Target, an HPr domain-containing protein from Bacillaceae: MKEIMSANVIILNKFNMKKMLEIYQTAKQFKGSTYLYCRHRAVDAENLPKLVSFLLTLESGSMVKIIAEGEDVSKHLDGIQSICTSDISLMQKSKKHFLNTSETFQI

Starting nanobody: QVQLVESGGGLVQAGGSLRLSCAASGIDNLPVAYAWYRQDPGKQRALVARISSKGSTDYDDSVKGRFTISRDNAKNTVHLQMNSLKPEDTAVYYCNAYVLVYDRNYWGQGTQVTVSS

Here is the predicted structure of the unmutated complex.
């Protein structure tokens, strides 16, 4: 079953390269897709050069949306939070969505 | 502003094929998941096929093996190749785009598919 969940976080501290690589590795191992979004820019966390460039340009106080599409999205977002615990605010997760129901349309 | 335009519907004899197309605008460089839904008179829209932002596909059991969803990210289009069509495939087909970063669904106007026996 394909799930979608997003989370908003506020950047408190700059990420070091080790944490950026851990986010990348976590996204590579996830059965699905992971995107980061800030100020009209979206980056695929499985694209290491673009992920690093995206993260390096973040300033303290930036609001970033993390979006997961796949299986066990809530657990996946928890994994990302655990990598960045001291560098971000507590994640505010969205409700989980499923891409397969009449709930996506109302007449 | 996100807009979806379907094309490719029409009348076809049972056993025939149609290819539905959907052109999306206003989504450049954004992650999007697409789907095709069908609607019968007096019923809610039902999922036919979906394709994730990275191209993973899923199908309703009734169309599995006959229909194929595909996407072209350079052109922001999604297609539904409909083979071995049956009269029960007759419906209005809707293109759906879920724009992940907006957390919002967009819908086309629908295209009629009619399969005669």
């Amino acid at each position: 079953m394909k799930e979608i969940m997003s989370a908003n976080v506020i950047i408190l501290n700059k990420f070091n390269m080790k944490k950026m690589l851990e986010i990348y590795q976590t996204a590579k191992q996830f059965k699905g897709s992971t995107y980061l979004y800030c100020r009209h820019r979206a980056v695929d966390a499985e694209n290491l050069p673009k992920l690093v460039s995206f993260l390096l340009t973040l300033e303290s106080g930036s609001m970033v949306k993390i979006i997961a599409e796949g299986e066990d999205v809530s657990k996946h977002l928890d994994g990302i939070q655990s990598i960045c615990t001291s560098d971000i605010s507590l994640m505010q997760k969205s409700k989980k969505h499923f891409l397969n129901t009449s709930e996506t349309f109302q007449i | 502003q996100v807009q979806l335009v379907e094309s490719g519907g029409g009348l076809v004899q049972a056993g025939g094929s149609l290819r539905l197309s959907c052109a999306a605008s206003g989504i450049d460089n954004l992650p999007v998941a697409y789907a095709w839904y069908r609607q019968d008179p007096g019923k809610q829209r039902a999922l036919v096929a979906r394709i994730s932002s990275k191209g993973s596909t899923d199908y309703d059991d009734s169309v599995k093996g006959r229909f194929t969803i595909s996407r072209d990210n350079a052109k922001n289009t999604v297609h539904l190749q409909m083979n071995s069509l049956k009269p029960e495939d007759t419906a209005v087909y809707y293109c759906n785009a879920y724009v992940l970063v907006y957390d919002r669904n967009y819908w086309g106007q629908g295209t009629q598919v009619t399969v005669s026996s």

The site lies across the target's strands, where I4, Y35, Y37 and I67 offer nonpolar surface beside polar S33 and charged D44, K65 and E69. Target loops add E46, H97, L99, N100 and F105. The starting binder meets the strands through its three CDR loops, while its framework residues L47 and W107 rest on target N100 and F105. Numbering runs sequentially along each chain and follows no antibody scheme.

Every structure and outcome here is a computed estimate, and none is a measurement. Each step makes one or more replacements in the parent sequence, the best binder design up to that point.

## Step 1: position 54

What does K54->V do in CDR2?

Prediction: Predicted binding is far weaker, and the parent sequence stays. Binder K54 lies against target S33 and forms salt bridges with D44 and E46. With valine, the binder cannot be placed confidently, probably because a short, neutral side chain cannot pair with those acids.

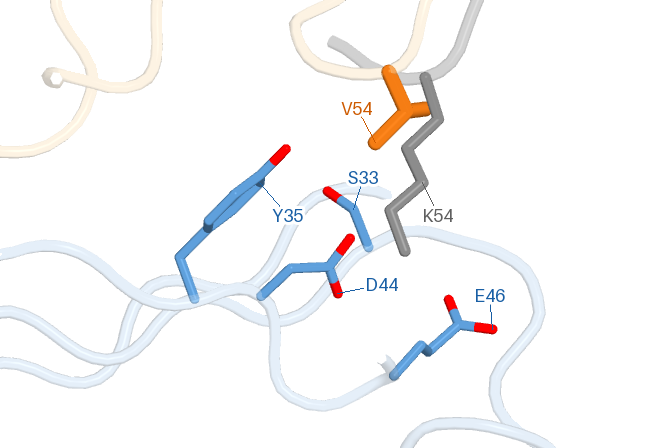
K54->V near target S33, Y35, D44 and E46, with the old side chain gray, the new one orange and target residues blue. In every panel, a dashed line is a polar contact in that particular model; a bond that most other predictions lack is treated as absent in the text.

## Step 2: position 103

How does D103->S in CDR3 fare?

Prediction: It far outperforms the parent sequence in silico and is carried forward. Aspartate touches and hydrogen-bonds to target H97, whereas serine bonds to target K65. Binder L100 also gains contact with target I4, so the smaller residue may let CDR3 settle better against the strands.

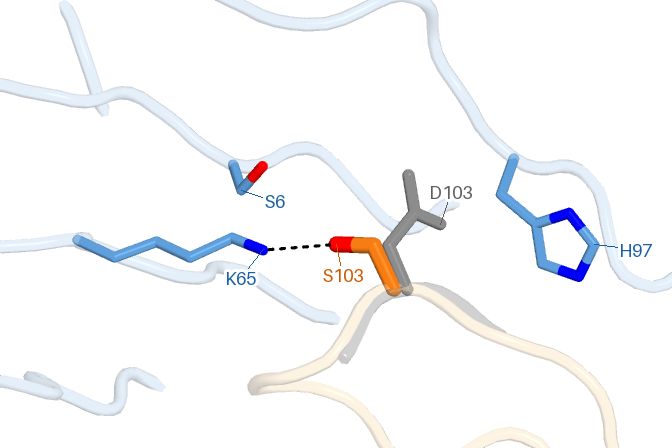
D103->S with target S6, K65 and H97.

## Step 3: position 98

What follows when Y98->F removes a hydroxyl from CDR3?

Prediction: Predicted binding is about the same, and Y98 stays. Either ring rests on target I4 and H97, suggesting that the hydroxyl adds little. Binder S103 loses its bond to target K65 at no evident cost, so that bond alone may not explain step 2.

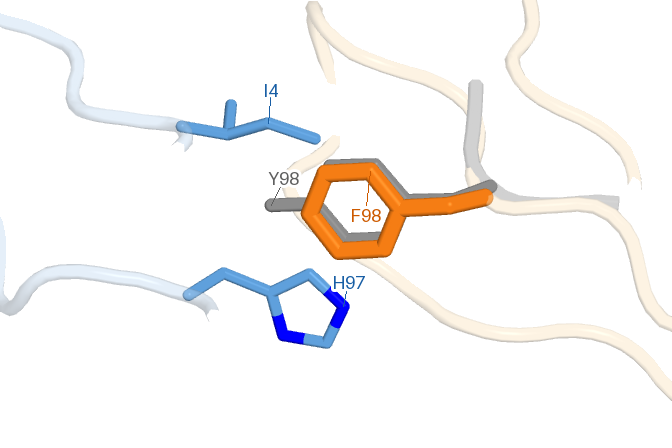
Y98->F with target I4 and H97.

## Step 4: position 30

What is the effect of L30->Y in CDR1?

Prediction: The variant is a better predicted binder and becomes the parent sequence. Leucine has no consistent contact with the target. Tyrosine lies against target Y37, H40 and A42 and hydrogen-bonds to the H40 backbone. Its longer, polar-tipped side chain appears to extend the interface.

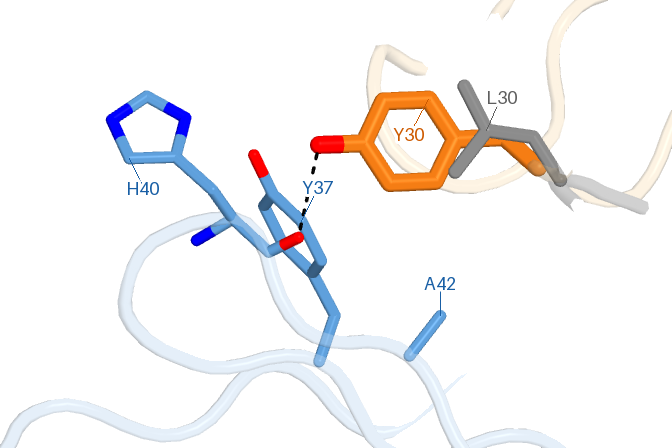
L30->Y with target Y37, H40 and A42.

## Step 5: position 98

With binder Y30 in place, how does Y98->F compare?

Prediction: The two designs are roughly level in silico, and the parent sequence is kept. Contacts with target I4 and H97 persist, although binder L47 leaves target N100. Again the ring seems to matter more than its hydroxyl.

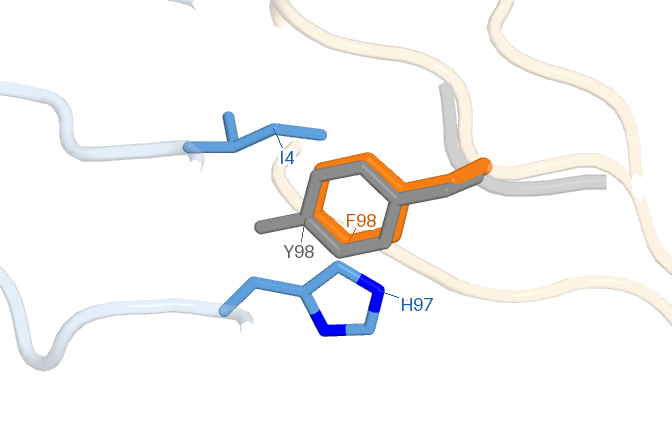
Y98->F beside target I4 and H97.

## Step 6: positions 30 and 53

What happens with Y30->L/S53->T?

Prediction: The pair underperforms heavily in silico and is dropped. Leucine only grazes target Y37 and A42 and gives up H40. In CDR2, threonine keeps serine's hydrogen bonds to target Y35 and E69, adds one to S33 and presses against E69.

Elsewhere, binder L100 and S103 lose contacts with target E69 and K65, respectively. Binder L47 shifts from target N100 to T101, and binder N105 meets target F105. Undoing step 4 probably hurts, and threonine's methyl may shift the fit, but their shares cannot be separated.

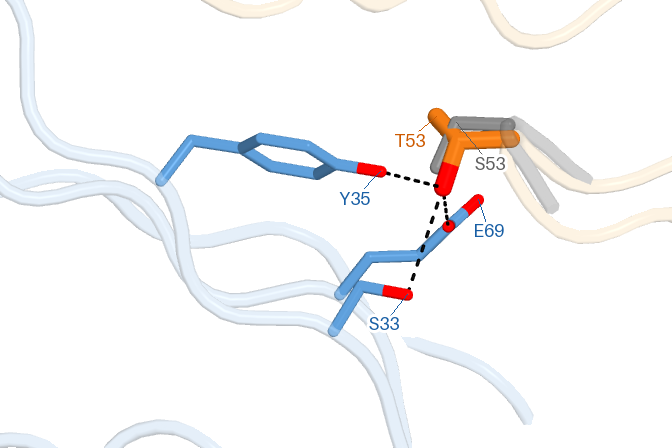
S53->T with target S33, Y35 and E69.

## Step 7: position 103

How does the binder respond to S103->E?

Prediction: Predicted binding hardly changes, so S103 remains. Glutamate lies against target K65, forms a salt bridge with it and hydrogen-bonds to target S6 and S94. The cost of desolvating and ordering a long, charged side chain may offset these contacts. Its tolerance suggests that charge alone is not aspartate's drawback here.

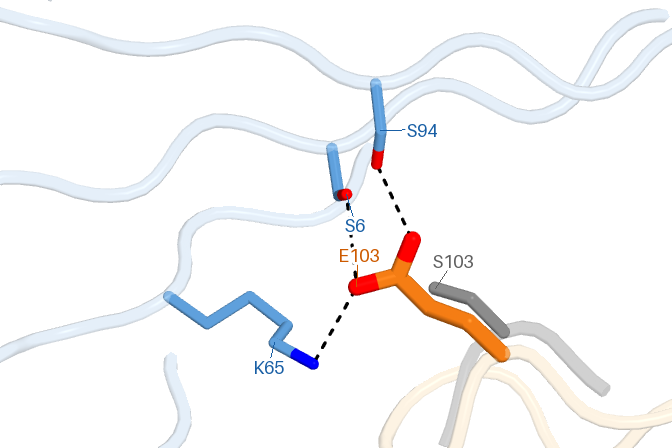
S103->E with target S6, K65 and S94.

## Step 8: position 33

What does A33->F do in CDR1?

Prediction: It gives a far poorer predicted binder and is discarded. Alanine only brushes target E69 and L99, and phenylalanine leaves no reliable model of the complex. A light contact need not mean spare room: the ring may crowd the target or the binder's own loops.

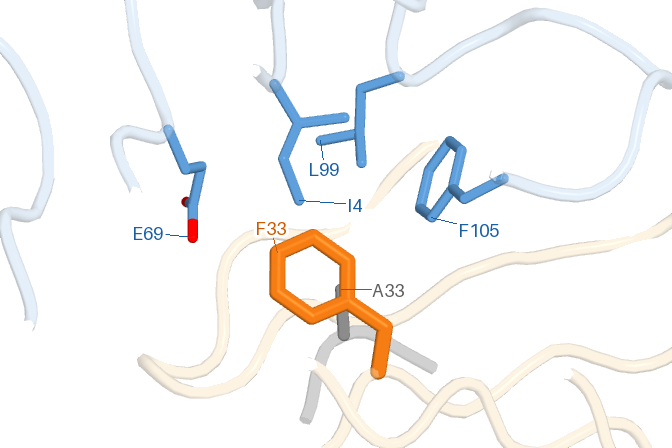
A33->F with target I4, E69, L99 and F105.

## Step 9: positions 54 and 98

How does K54->R/Y98->S compare with the parent sequence?

Prediction: Predicted binding is much weaker, and neither replacement is kept. No confident arrangement of the two proteins emerges. Arginine retains the charge facing target D44 and E46 but changes its geometry, while serine removes the ring covering target I4 and H97. Either or both could be responsible.

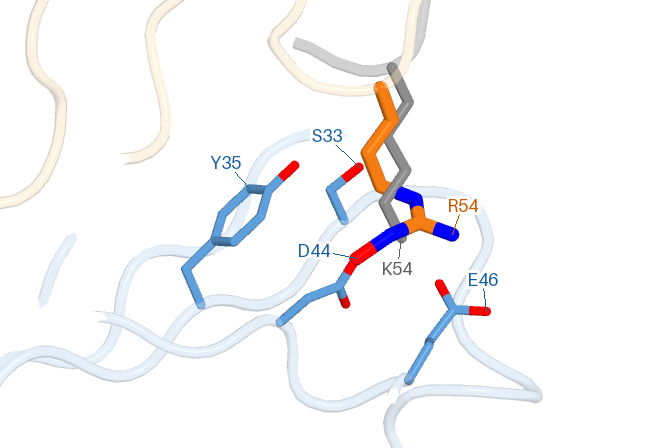
K54->R with target S33, Y35, D44 and E46.

## Step 10: positions 53 and 100

What comes of S53->R/L100->I?

Prediction: In silico the variant greatly underperforms the parent sequence, which stays. Binder S53 normally bonds to target Y35 and E69, and binder L100 touches both, along with I4 and I67. The variant has no dependable placement. Arginine may be too large, or isoleucine's branching may fit poorly, but neither is tested alone.

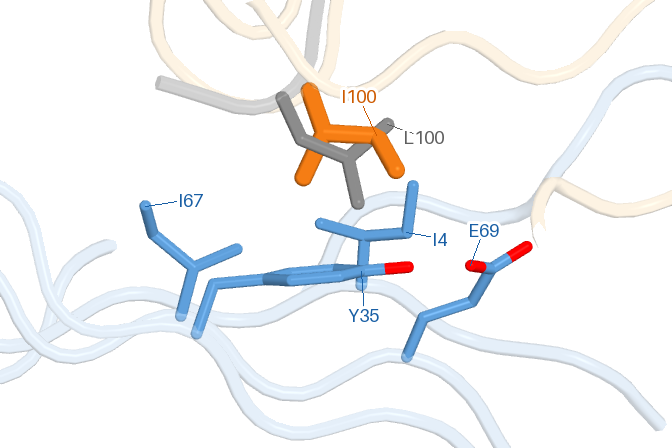
L100->I with target I4, Y35, I67 and E69.

## Step 11: positions 50 and 101

How does R50->Q/V101->A fare?

Prediction: This is a much poorer predicted binder, and it is set aside. Binder R50 touches target K2, L99 and N100, whereas glutamine keeps only L99. Alanine retains valine's contact with target Y37 and its backbone bond to K65, but binder S103 loses its own bond to that lysine. Both smaller side chains may cover less surface; this step cannot apportion the loss.

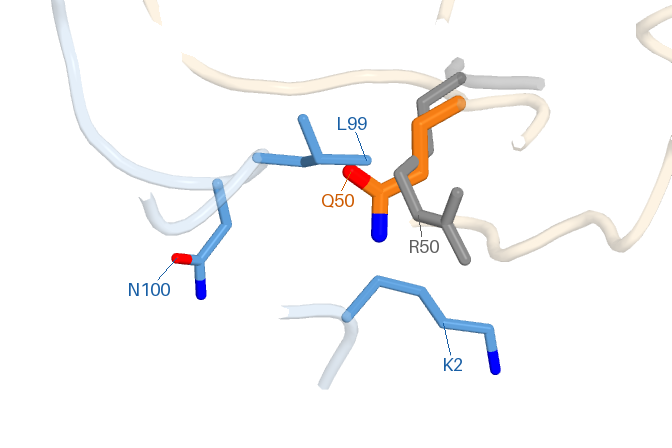
R50->Q with target K2, L99 and N100.

## Step 12: position 98

What is the effect of Y98->R?

Prediction: Predicted binding is far weaker, so tyrosine stays. Arginine leaves target I4 and H97 for F105. Binder L100 also loses target I67, and binder S103 its bond to target K65. A flexible cation seems a poor substitute for a ring on this partly nonpolar patch.

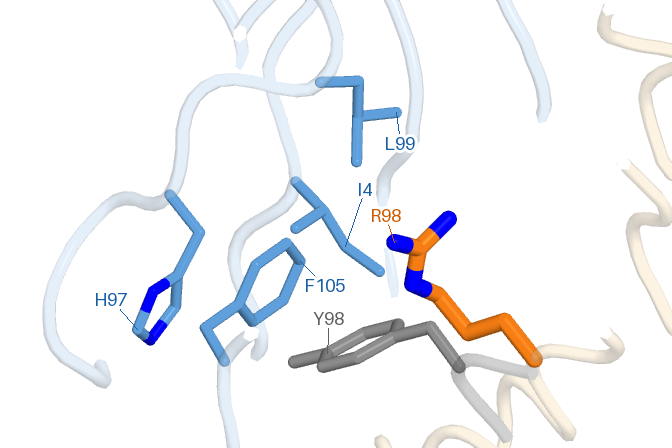
Y98->R with target I4, H97, L99 and F105.

## Step 13: position 101

What does V101->T do in CDR3?

Prediction: It underperforms in silico and is not adopted. Both residues touch target Y37 and bond through their backbone to K65, so the contacts do not explain the difference. Threonine swaps a methyl for a hydroxyl, which may be less suited to the aromatic neighbor.

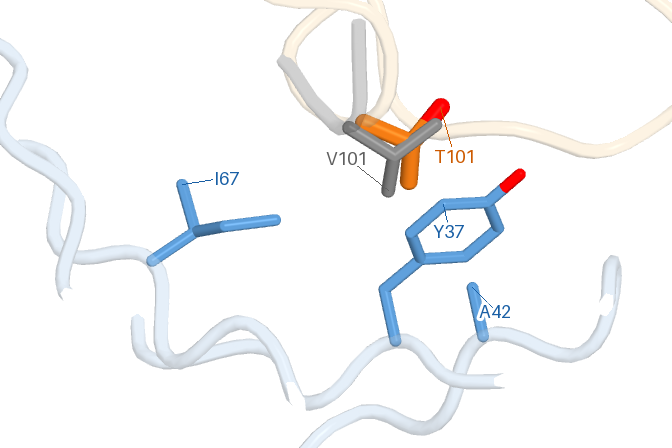
V101->T with target Y37, A42 and I67.

## Step 14: position 101

How does V101->D compare?

Prediction: Aspartate makes a far poorer predicted binder, and valine remains. The complex can no longer be modelled with confidence. Although target K65 is nearby, burying a charge where valine meets target Y37 is probably costly.

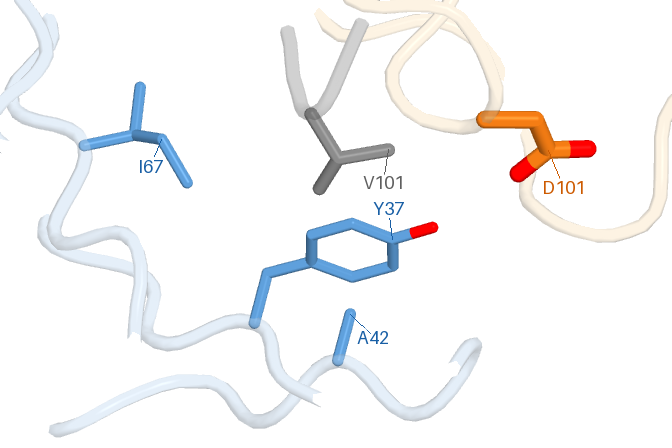
V101->D, laid onto the parent sequence's pose, with target Y37, A42 and I67.

## Step 15: position 101

What happens with V101->A alone?

Prediction: Predicted binding is much weaker, and the parent sequence stands. The contact with target Y37 and the backbone bond to K65 survive, leaving no obvious cause, though alanine plausibly underfills the space. This replacement could account for step 11 by itself, so the effect of R50->Q remains unknown.

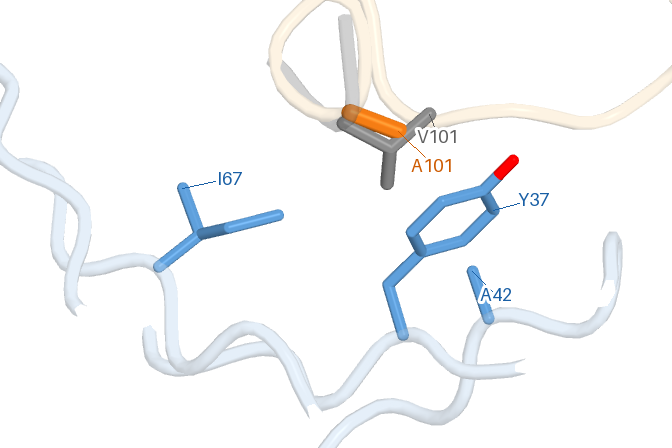
V101->A with target Y37, A42 and I67.

## Step 16: position 56

What follows from S56->D in CDR2?

Prediction: The variant about matches the parent sequence in silico, and S56 is retained. Serine skims target K2, while aspartate rests against it. No salt bridge appears despite the opposite charges, which may be why closer contact brings no clear gain.

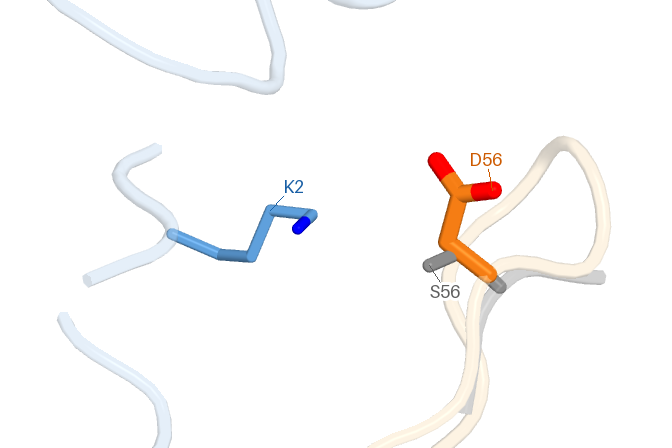
S56->D with target K2.

## Step 17: position 30

How does the binder respond to Y30->G?

Prediction: It becomes a poorer predicted binder, so Y30 stays. Glycine keeps none of tyrosine's contacts with target Y37, H40 and A42. Together with step 4, this suggests that reaching that patch is useful.

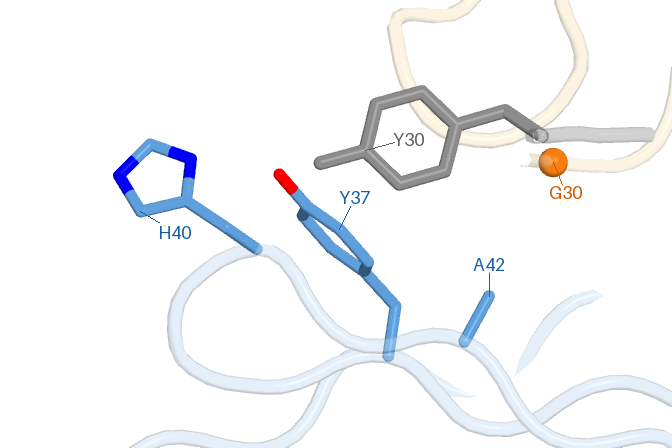
Y30->G with target Y37, H40 and A42.

## Step 18: positions 52 and 105

What comes of S52->A/N105->S?

Prediction: Predicted binding is stronger, and both replacements enter the parent sequence. Before and after, binder position 52 in CDR2 only grazes target E69, as binder position 105 in CDR3 does target H97. The contacts do not explain the gain. Smaller side chains might ease the loops' fit, but neither replacement can be credited alone.

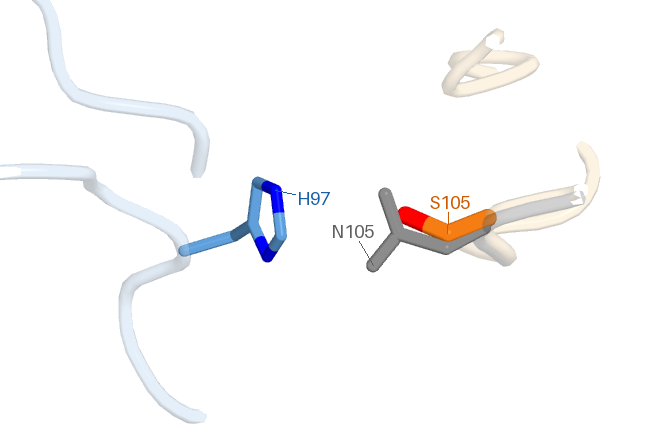
N105->S with target H97.

## Step 19: position 101

What is the effect of V101->Y?

Prediction: The variant underperforms by a wide margin in silico, and valine is kept. Tyrosine preserves the contact with target Y37 and the backbone bond to K65, and adds packing against K65 and I67. Binder K54 also gains target Y35. However, binder Y30 loses target H40 and A42, including its hydrogen bond, suggesting that the new ring displaces it.

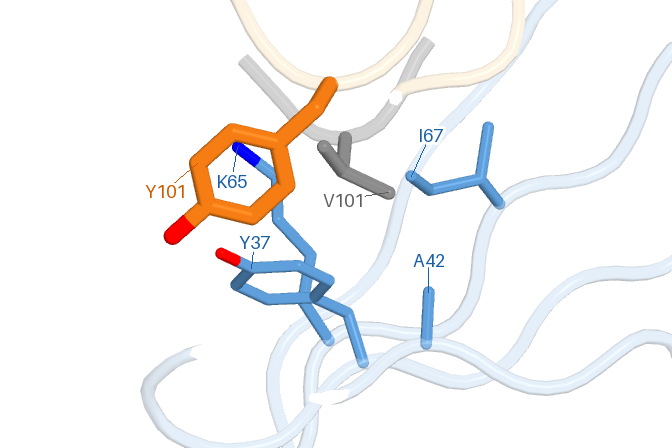
V101->Y with target Y37, A42, K65 and I67.

## What the target wants

The best design carries L30->Y/S52->A/D103->S/N105->S. It far outperforms the starting nanobody in silico, and its interface is modelled with confidence.

Final sequence: QVQLVESGGGLVQAGGSLRLSCAASGIDNYPVAYAWYRQDPGKQRALVARIASKGSTDYDDSVKGRFTISRDNAKNTVHLQMNSLKPEDTAVYYCNAYVLVYSRSYWGQGTQVTVSS

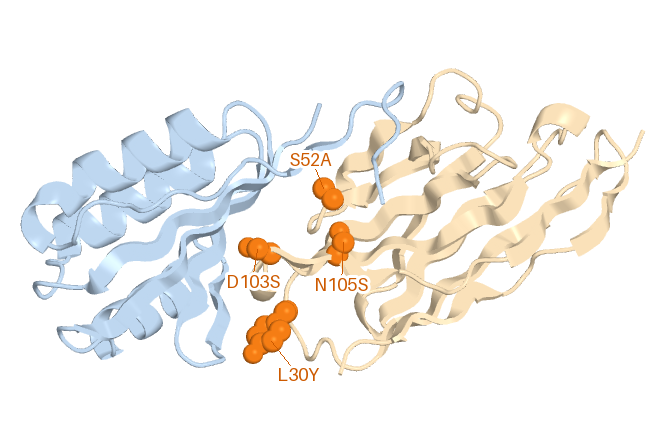
The whole final complex, with the target pale blue, the binder pale orange and side chains that differ from the start as orange spheres.

Over the target's strands, the predictions favor closely fitted nonpolar side chains from CDR3. Binder position 98 suits an aromatic ring, tyrosine or phenylalanine, against target I4 and H97. At binder position 101, valine beside target Y37 is preferred to every smaller, larger, polar or charged alternative tried. Binder L100 spans target I4, Y35, I67 and E69, although it is never varied alone.

Around this core, they favor binder Y30 reaching target H40 and A42, and binder K54 pairing with target D44 and E46. Binder S53 bonds to target Y35 and E69, and binder R50 to the backbone of target K2, but their separate importance is untested. At binder position 103, serine bonding to target S6 and K65 is preferred to aspartate, and glutamate does about as well as serine. Binder A52 and S105 are favored as a pair.

The predictions argue against a bulky ring at binder position 33, trading the charge at 54 for valine, or exchanging the ring at 98 for arginine. They also disfavor extra bulk at 101, where new contacts come at the expense of those made by binder Y30.